# Tuning an antibody against a KTSC domain

The target is a KTSC domain-containing protein from Sporomusaceae.

Target sequence: MDKTQNNLKRFSNISYNPTTYVLVITFEDGSSHRHPGISQTTHDALISAPSPEQYYQEQLEKIYPFQKVVK

Starting antibody Fv: VH: QVQLQESGPGLVKPSETLSLTCTVSGGSLRRQFWSWIRQPPGKGLEWIGYIFNFEPTLYNPSLKSRVTISVDTAKNQFSLNLNSVTAADTAVYYCARLNVGYNSDSDYGDGGPVWGQGTPVTVSS VL: DIVMTQSPLSLPVTPGEPASMSCRSSQSLLEDGVEILPDWYLQKPGQSPQLLIYLNSNRASGVSDRFSGSGSGTNFTLKISRVEAEDVGVYYCMQNTGYPATFGPGTKVDIK

Co-folded model of the target and the binder:
């Protein structure tokens, strides 16, 4: 049984800067992940996914570096 | 274990294109910020730009109109092209793997920054 | 651009004694509220830069515990608890959080 599906965190905000290629994912608990180096194509795939939260968990969070924003 | 080595001509004529290549051994090019940095004689360090994961490039605004960074995956190399050079572009050029805004959770396998030895480039007639 | 400044630009030192140098950033936060924290590099004569401290206070792997980083806001300090002859070189602070990445002008450490 795969427990990761029971831990899917919901987004409260998605922010993308196409000049700097920075994606910021803010979760409902107020925490954020800041991902540098995210292409426009990758951002578009995320926001167009049937479940952006599932896409993020499977395709971005494990693959692309991020900084935890604790503020 | 990851090692970077710059290569290219040490002398370039004004108005021509400076072309440098960085060969990466002991590691993958994937999901890393492959960067170029330069240091003019007797001066400090200037970030030129990076390429991340074969696609997004980000360049120092002071150089953006003249610079291109690219990747050759078959050779495990990334390259710098700087167009229309002048004497002001004389410097030691470093390739590096640099982390961009990482935190304690940024464990992508290859550890921290790695720099090449640097290659001097003179722009002169 | 986030400007990094350093003082002093030249720091004569005596082996066995402590040394200290400063780095200042032109701003403390990015727009999204992420702190701008310096990395510290040492460039020994004739060598490429080597990482000493990342994100203000974290020693890089293999770096002596004689080196420590501290500070907050826009003011940061690198300290060497006991200087050794091999510590000679130029110390750069750098930020790589904001765009573009920027280096300070360096503090040149020399033996008196």
């Amino acid at each position: 049984m795969d427990k990761t599906q029971n831990n899917l965190k919901r987004f409260s905000n998605i922010s993308y800067n196409p000049t700097t290629y920075v994606l910021v994912i803010t979760f409902e608990d107020g925490s954020s992940h800041r991902h540098p180096g995210i292409s426009q194509t990758t951002h578009d795939a995320l926001i167009s996914a049937p479940s952006p939260e599932q896409y993020y968990q499977e395709q971005l969070e494990k693959i692309y570096p991020f900084q935890k924003v604790v503020k | 274990q990851v090692q970077l080595q710059e290569s290219g001509p040490g002398l370039v004529k004004p108005s021509e294109t400076l072309s440098l290549t960085c060969t990466v051994s002991g590691g993958s090019l994937r999901r890393q910020f492959w960067s170029w940095i330069r240091q003019p004689p007797g001066k400090g360090l200037e970030w030129i730009g990076y390429i991340f994961n074969f696609e997004p490039t980000l360049y120092n605004p002071s150089l953006k109109s003249r610079v291109t960074i690219s990747v050759d995956t078959a050779k495990n190399q990334f390259s710098l092209n700087l167009n229309s050079v002048t004497a002001a572009d004389t410097a030691v050029y470093y390739c590096a793997r640099l982390n961009v805004g990482y935190n304690s959770d940024s464990d992508y396998g290859d550890g921290g920054p790695v720099w090449g030895q640097g290659t001097p480039v003179t722009v002169s007639s | 651009d986030i400007v990094m400044t350093q003082s002093p630009l030249s720091l004569p030192v005596t082996p066995g004694e402590p040394a200290s140098m400063s780095c200042r950033s032109s701003q403390s936060l990015l727009e999204d509220g992420v702190e701008i924290l310096p990395d510290w590099y040492l460039q020994k004569p004739g060598q490429s830069p080597q990482l000493l401290i990342y994100l203000n206070s974290n020693r890089a792997s293999g770096v002596s515990d004689r080196f420590s980083g501290s500070g907050s806001g826009t003011n940061f300090t690198l300290k060497i608890s006991r200087v050794e002859a091999e510590d000679v070189g130029v110390y750069y602070c750098m930020q790589n959080t904001g765009y573009p990445a920027t280096f300070g002008p360096g503090t040149k450490v020399d033996i008196k």

The site combines strands bearing Tyr21, Arg34, Pro36 and Gln67 with loops around Gly37 and Pro65. Antibody residues are marked VH or VL, unmarked residues are the target's, and numbering is sequential along each chain. Every structure and outcome here is computed, with no binding measured. Each trial modifies the parent sequence, the best design so far, which stays unless a replacement is stated.

## Trial 1: tyrosine in place of VH Val100, histidine in place of VH Gly101, leucine in place of VH Asn103

Problem: How do these mutations affect the bound state?

Solution: Its predicted stability is about the same. VH Tyr100 keeps Pro36 and adds Gln67, VH Leu103 meets Lys68, and VH His101 only grazes the target. Extra contact need not bring a gain.

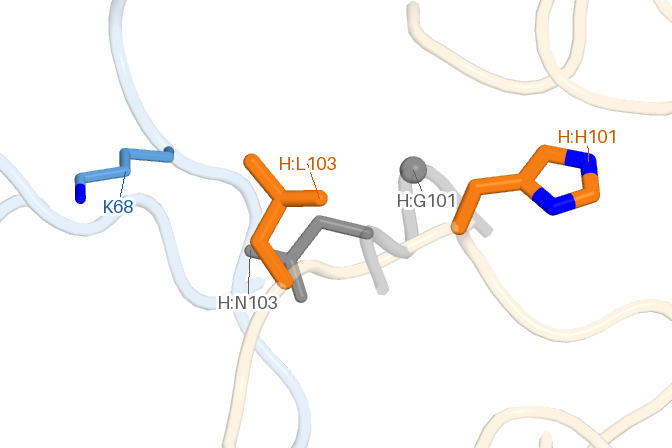
VH Leu103 and VH His101 with Lys68, old binder overlaid; close-ups show old side chains gray, new ones orange and the target blue. These views use one predicted model apiece and draw its polar contacts as dashes; the description keeps to bonds found in a majority of the models.

## Trial 2: valine in place of VH Phe33, glutamate in place of VH Thr57, serine in place of VH Asp105, alanine in place of VL Gly33

Problem: What is the binding outcome?

Solution: Predicted binding is probably impaired. VH Val33 loses the ring's packing on Pro36 and Pro65, and uncharged VH Ser105 gives up a salt bridge to Lys68. Either loss could matter.

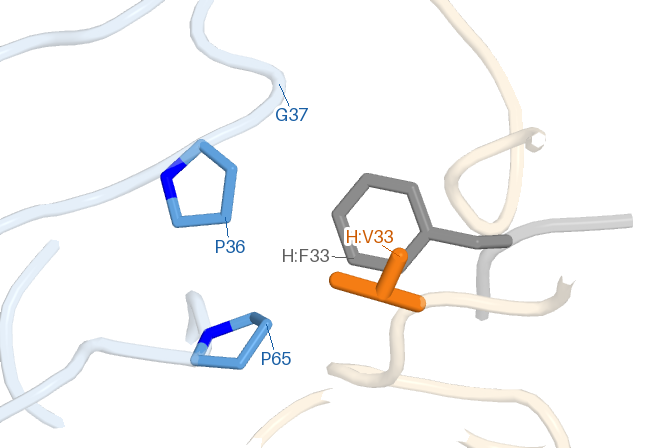
Valine in place of VH Phe33, with Pro36, Gly37 and Pro65.

## Trial 3: tyrosine in place of VH Gly101, leucine in place of VL Val34

Problem: Should this pair enter affinity maturation?

Solution: Probably not; it seems to undermine predicted binding. VL Val34 touches Arg34, Gln67 and Val69, whereas leucine keeps only Arg34, perhaps fitting less snugly. VH Tyr101 finds no lasting contact.

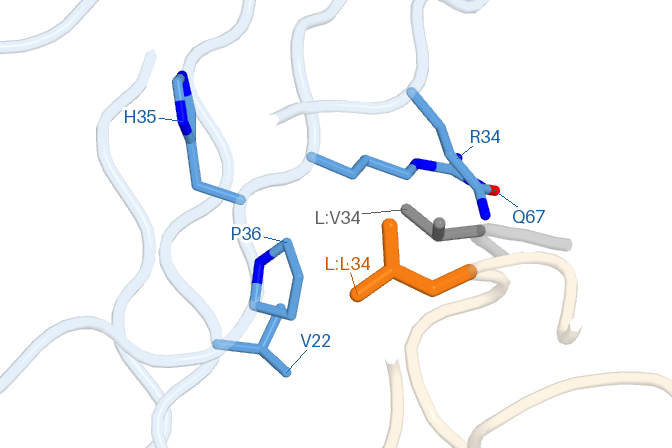
Leucine in place of VL Val34, old binder overlaid, with Arg34 and Gln67.

## Trial 4: lysine in place of VH Leu58, tryptophan in place of VH Val100, phenylalanine in place of VH Ser106

Problem: Do these mutations undermine what the parent sequence does well?

Solution: Yes, predicted binding falls, and no reliable pose emerges. The original residues respectively pack against Tyr21, cover Pro36 and hydrogen-bond to Phe66's backbone. Added charge or bulk might disrupt any of these.

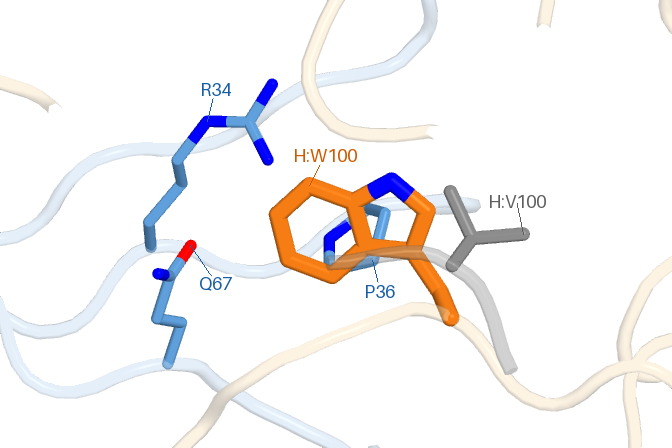
Tryptophan in place of VH Val100, overlaid on the parent pose, with Arg34, Pro36 and Gln67.

## Trial 5: aspartate in place of VH Tyr50, tyrosine in place of VH Pro56, arginine in place of VH Gly101, glutamate in place of VL Asp32

Problem: What happens to the bound state?

Solution: Its modelled stability hardly changes, although the antibody shifts. VL Glu31 takes over the Arg34 salt bridge from VL position 32, and VH Arg101 gains a backbone hydrogen bond to Phe66. Lost packing on Gly37 and Pro65 may offset that gain.

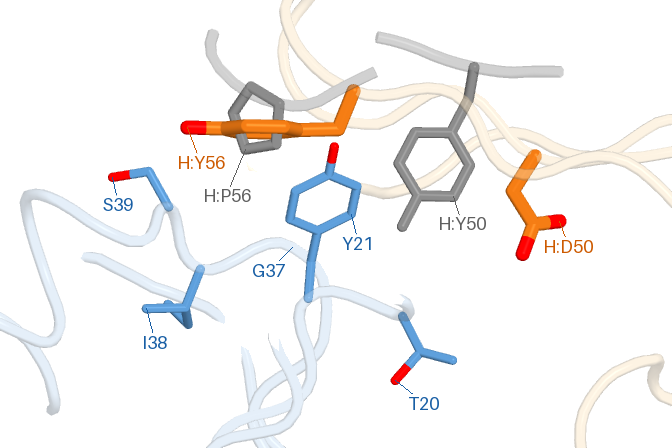
VH Tyr56 and VH Asp50 with Tyr21, Gly37 and Ser39.

## Trial 6: glutamate in place of VL Asp32, aspartate in place of VL Gly33

Problem: How would you characterise binding here?

Solution: It is predicted to be impaired. VL Glu32 keeps the charge but loses the Arg34 salt bridge, this time without a substitute. VL Asp33 pairs with Lys71, apparently too little compensation.

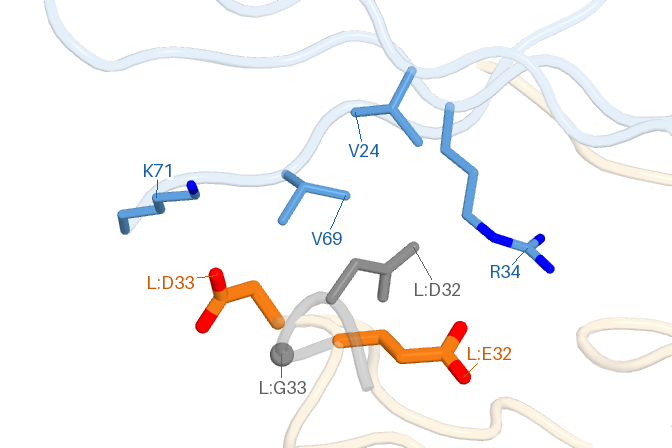
VL Asp33 and VL Glu32 with Arg34 and Lys71.

## Trial 7: asparagine in place of VH Leu58, glutamate in place of VH Gly101

Problem: Do these belong in affinity maturation?

Solution: No; predicted binding weakens, and the pose is uncertain. As in trial 4, a polar residue replaces the leucine against Tyr21. That suggests a hydrophobic preference, though neither trial isolates it.

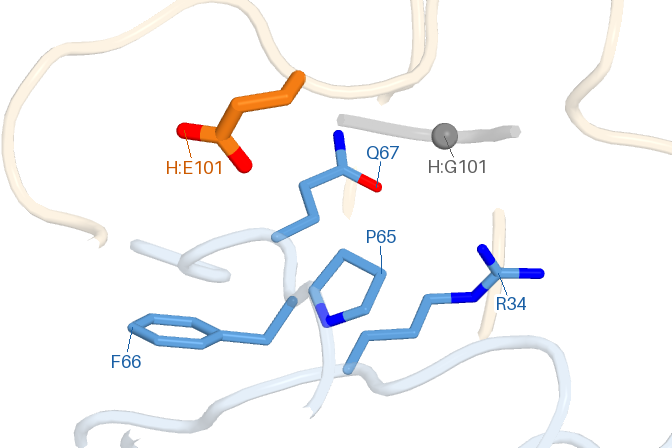
Glutamate in place of VH Gly101, overlaid on the parent pose, with Phe66 and Gln67.

## Trial 8: methionine in place of VH Phe52, phenylalanine in place of VH Val100

Problem: Does this pair erode the parent sequence's strengths?

Solution: No, it improves predicted binding and becomes the parent sequence. Flexible VH Met52 retains Gly37, Tyr64 and Pro65, while VH Phe100 offers Pro36 an aromatic ring, often a good partner for proline. The pose shifts, adding hydrogen bonds to the Lys62 and Ser39 backbones but dropping the Lys68 salt bridge. Neither mutation can claim sole credit.

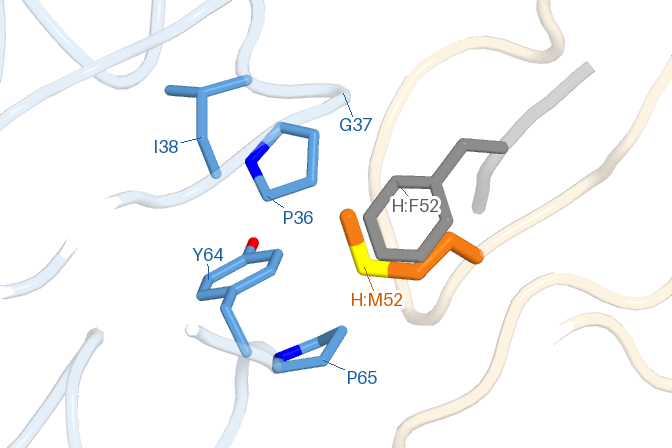
Methionine in place of VH Phe52, with Gly37, Tyr64 and Pro65.

## Trial 9: leucine in place of VH Phe100, aspartate in place of VL Ile36

Problem: What is the impact on the bound state?

Solution: Its computed stability is essentially unaltered. VH Leu100 only brushes Pro36, while VL Asp36 trades Gln67 packing for a salt bridge to Arg34. The changes may cancel.

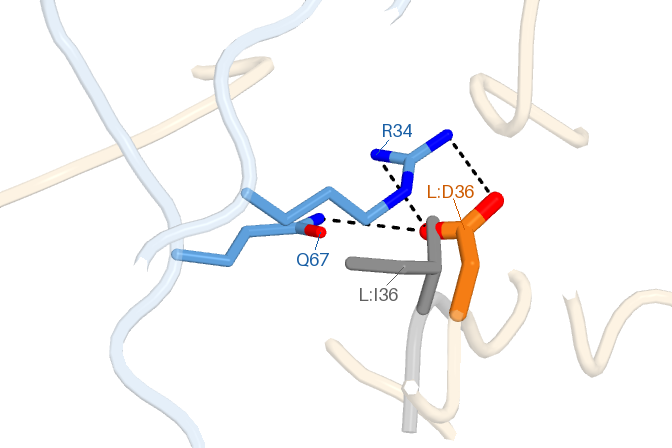
Aspartate in place of VL Ile36, with Arg34 and Gln67.

## Trial 10: valine in place of VH Pro56, arginine in place of VH Tyr102, threonine in place of VH Ser104

Problem: How does binding fare?

Solution: Predicted binding improves, making this the parent sequence. Branched VH Val56 covers Tyr21, Gly37 and Ser39, where the parent's proline reaches only Ser39. As the pose shifts, VH Asn53 hydrogen-bonds to Pro36's backbone. The other two mutations make little contact, so valine is a plausible but unproven cause.

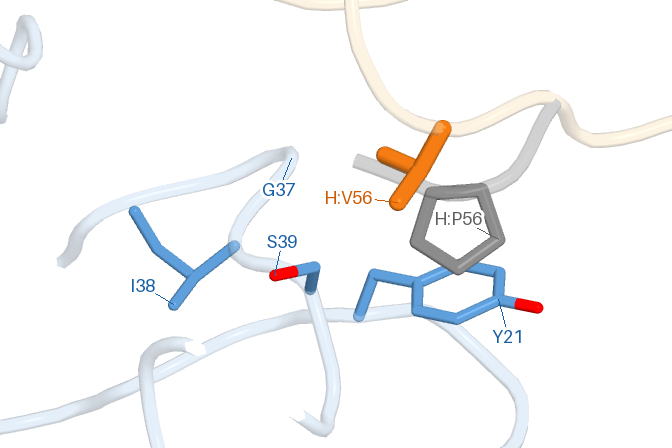
Valine in place of VH Pro56, old binder overlaid, with Tyr21, Gly37 and Ser39.

## Trial 11: phenylalanine in place of VH Glu55, leucine in place of VH Asp105, valine in place of VL Gly33, glutamine in place of VL Ile36

Problem: Should affinity maturation include this set?

Solution: No; predicted binding drops sharply. Replacing the two acids removes a Tyr64 hydrogen bond and the Lys68 salt bridge, which the parent sequence has regained. The antibody moves, and VH Asn53 loses Pro36. New packing on Pro65, and by VL Val33 on Ser32 and Val69, apparently cannot compensate.

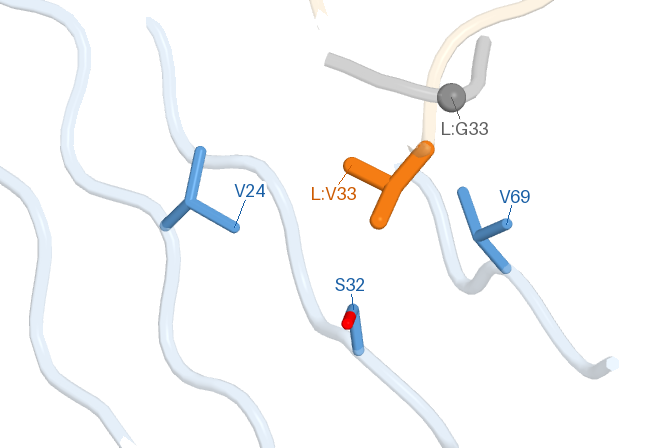
Valine in place of VL Gly33, with Ser32 and Val69.

## Trial 12: tyrosine in place of VH Arg31, isoleucine in place of VH Asn53, methionine in place of VH Glu55, tyrosine in place of VH Asp105

Problem: Does this set undercut the parent sequence?

Solution: Yes, predicted binding weakens. Isoleucine's side chain cannot replace the hydrogen bonds from VH Asn53 to the Pro36 and Gly37 backbones, and VH Tyr105 loses Lys68. These losses may outweigh the broader packing of VH Met55, which reaches Thr42 in the shifted pose.

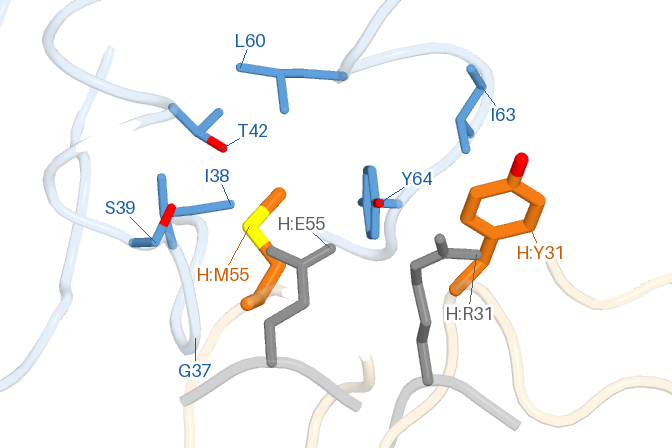
VH Met55 and VH Tyr31 with Thr42, Ile63 and Tyr64.

## Trial 13: serine in place of VH Gln32, methionine in place of VH Leu58, proline in place of VH Gly101, arginine in place of VL Pro100

Problem: How does the bound state respond?

Solution: It is predicted to be stabilised, and this becomes the parent sequence. VH Met58 loses Thr20 but keeps hydrophobic contact with Tyr21; the other three make little or no contact. Elsewhere, VH Phe100 gains Phe66, and VL Thr97 hydrogen-bonds through its backbone to Arg34. Proline might stiffen CDR-H3, but the contacts leave the cause open.

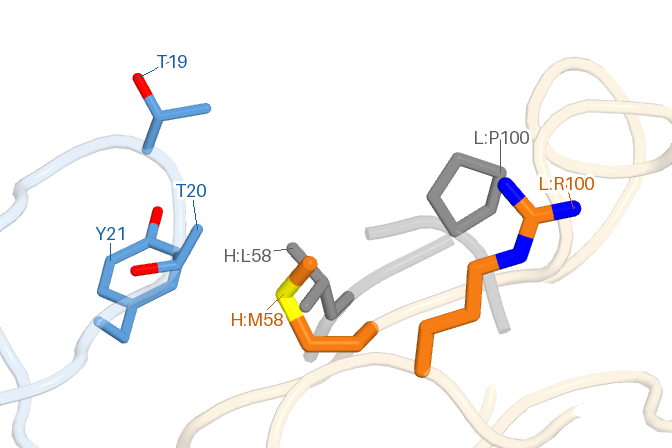
VH Met58 and VL Arg100 with Thr20 and Tyr21.

## Trial 14: tyrosine in place of VH Arg31, leucine in place of VH Pro101

Problem: What becomes of binding?

Solution: It is predicted to stay about level. VH Tyr31 keeps Ile63 and Pro65 but loses Tyr64, and VH Leu101 only skims the surface. Neither the charge nor the proline appears essential.

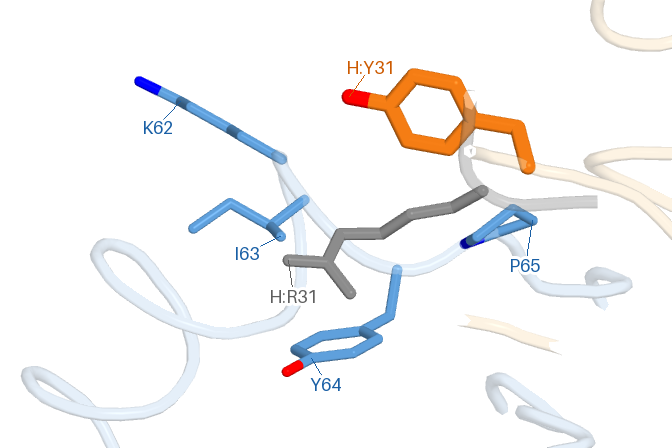
Tyrosine in place of VH Arg31, with Ile63, Tyr64 and Pro65.

## Trial 15: tyrosine in place of VH Met52, valine in place of VH Asp107, leucine in place of VL Gly98

Problem: Are these worth taking into affinity maturation?

Solution: No; predicted binding is far weaker. VH Tyr52 trades Pro36 for Tyr64, and VH Asn53 loses both backbone hydrogen bonds. VH Val107 meets Phe66 as VH Phe100 leaves it. Extra bulk near Pro36, including VL Leu98, may disturb the fit.

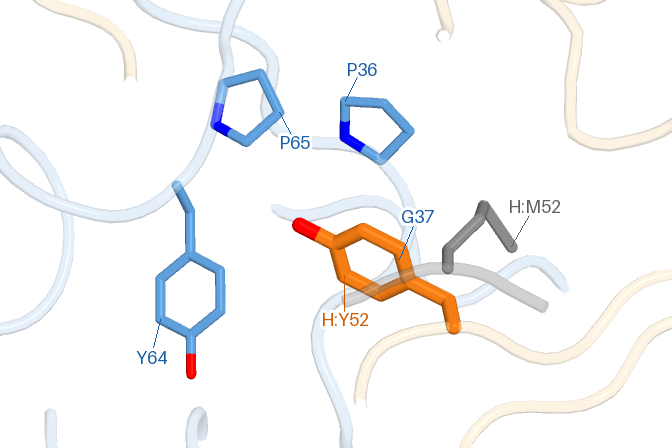
Tyrosine in place of VH Met52, with Pro36, Gly37 and Tyr64.

## Trial 16: glutamate in place of VH Asp107, threonine in place of VH Tyr108, threonine in place of VL Leu37

Problem: Do these compromise the parent sequence?

Solution: No, predicted binding keeps pace. None of these positions holds the target before or after, which probably explains the tolerance.

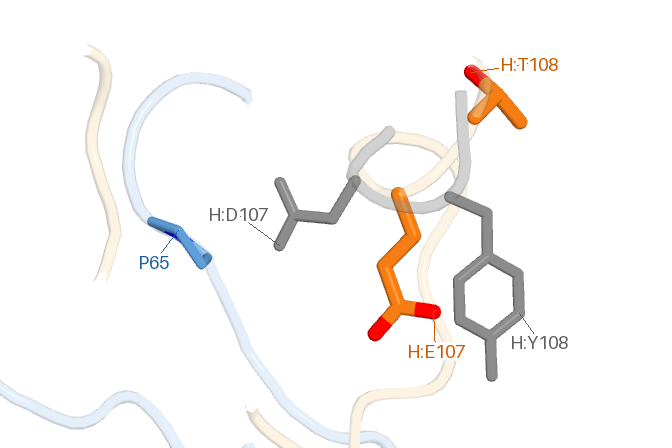
VH Thr108 and VH Glu107 with Pro65.

## Trial 17: histidine in place of VH Phe100, tyrosine in place of VL Ile36, glutamine in place of VL Thr97, histidine in place of VL Tyr99

Problem: What do these do to the bound state?

Solution: They destabilise it in the prediction. The more polar VH His100 loses Pro36, Phe66 and Gln67. VL Tyr36 hydrogen-bonds to Arg34, but VL Asp32 loses its salt bridge there. The other two keep their contacts, pointing to these losses as likely causes.

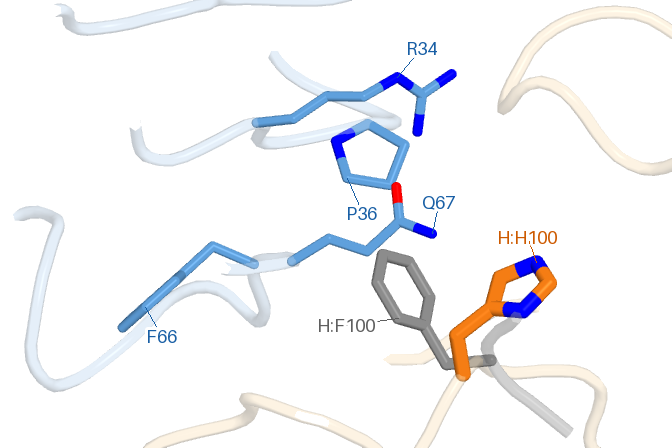
Histidine in place of VH Phe100, with Pro36, Phe66 and Gln67.

## Trial 18: aspartate in place of VH Thr104, lysine in place of VL Gly33, threonine in place of VL Gly98

Problem: What outcome do you expect for binding?

Solution: Predicted binding is impaired. VL Thr98 gains Pro36 packing and an Arg34 hydrogen bond, VL Val34 loses Gln67, and the new charges find no partners. The contacts do not clearly explain the decline.

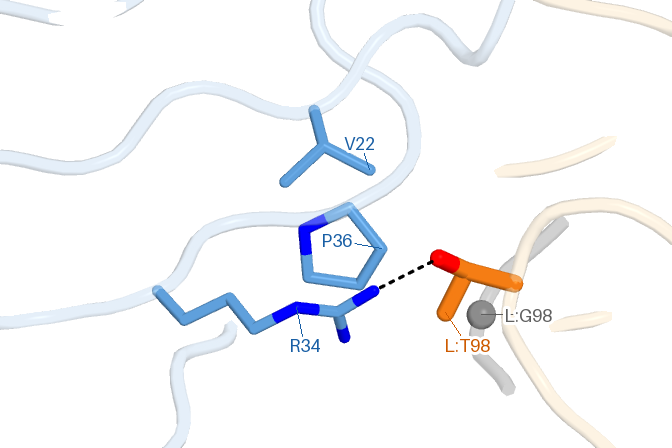
Threonine in place of VL Gly98, with Arg34 and Pro36.

## What this target wants

The best design comes from trial 13 and retains the mutations of trials 8 and 10. Its predicted binding is far better than the starting antibody's, with a confidently modelled interface.

Final sequence: VH: QVQLQESGPGLVKPSETLSLTCTVSGGSLRRSFWSWIRQPPGKGLEWIGYIMNFEVTMYNPSLKSRVTISVDTAKNQFSLNLNSVTAADTAVYYCARLNFPRNTDSDYGDGGPVWGQGTPVTVSS VL: DIVMTQSPLSLPVTPGEPASMSCRSSQSLLEDGVEILPDWYLQKPGQSPQLLIYLNSNRASGVSDRFSGSGSGTNFTLKISRVEAEDVGVYYCMQNTGYRATFGPGTKVDIK

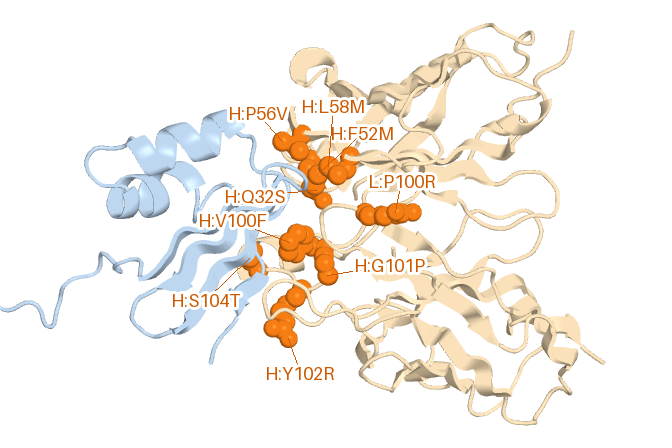
The final complex, target pale blue and antibody pale orange, with mutated side chains as orange spheres.

The predictions favor hydrophobic cover for Pro36 from VH Phe33, VH Met52 and VH Phe100, and for Tyr21 from VH Val56 and VH Met58. They favor VH Asn53 for hydrogen bonds to the Pro36 and Gly37 backbones, and a large side chain at VH 31 against Ile63 and Pro65. Arg34 appears to want an acidic partner such as VL Asp32, with compact VL Val34 alongside.

They argue against polar residues at VH 58, tryptophan or histidine at VH 100, replacing VL Gly33 or VL Gly98, and trading polar bonds for hydrophobic bulk. Because every trial combines mutations, each preference remains an inference.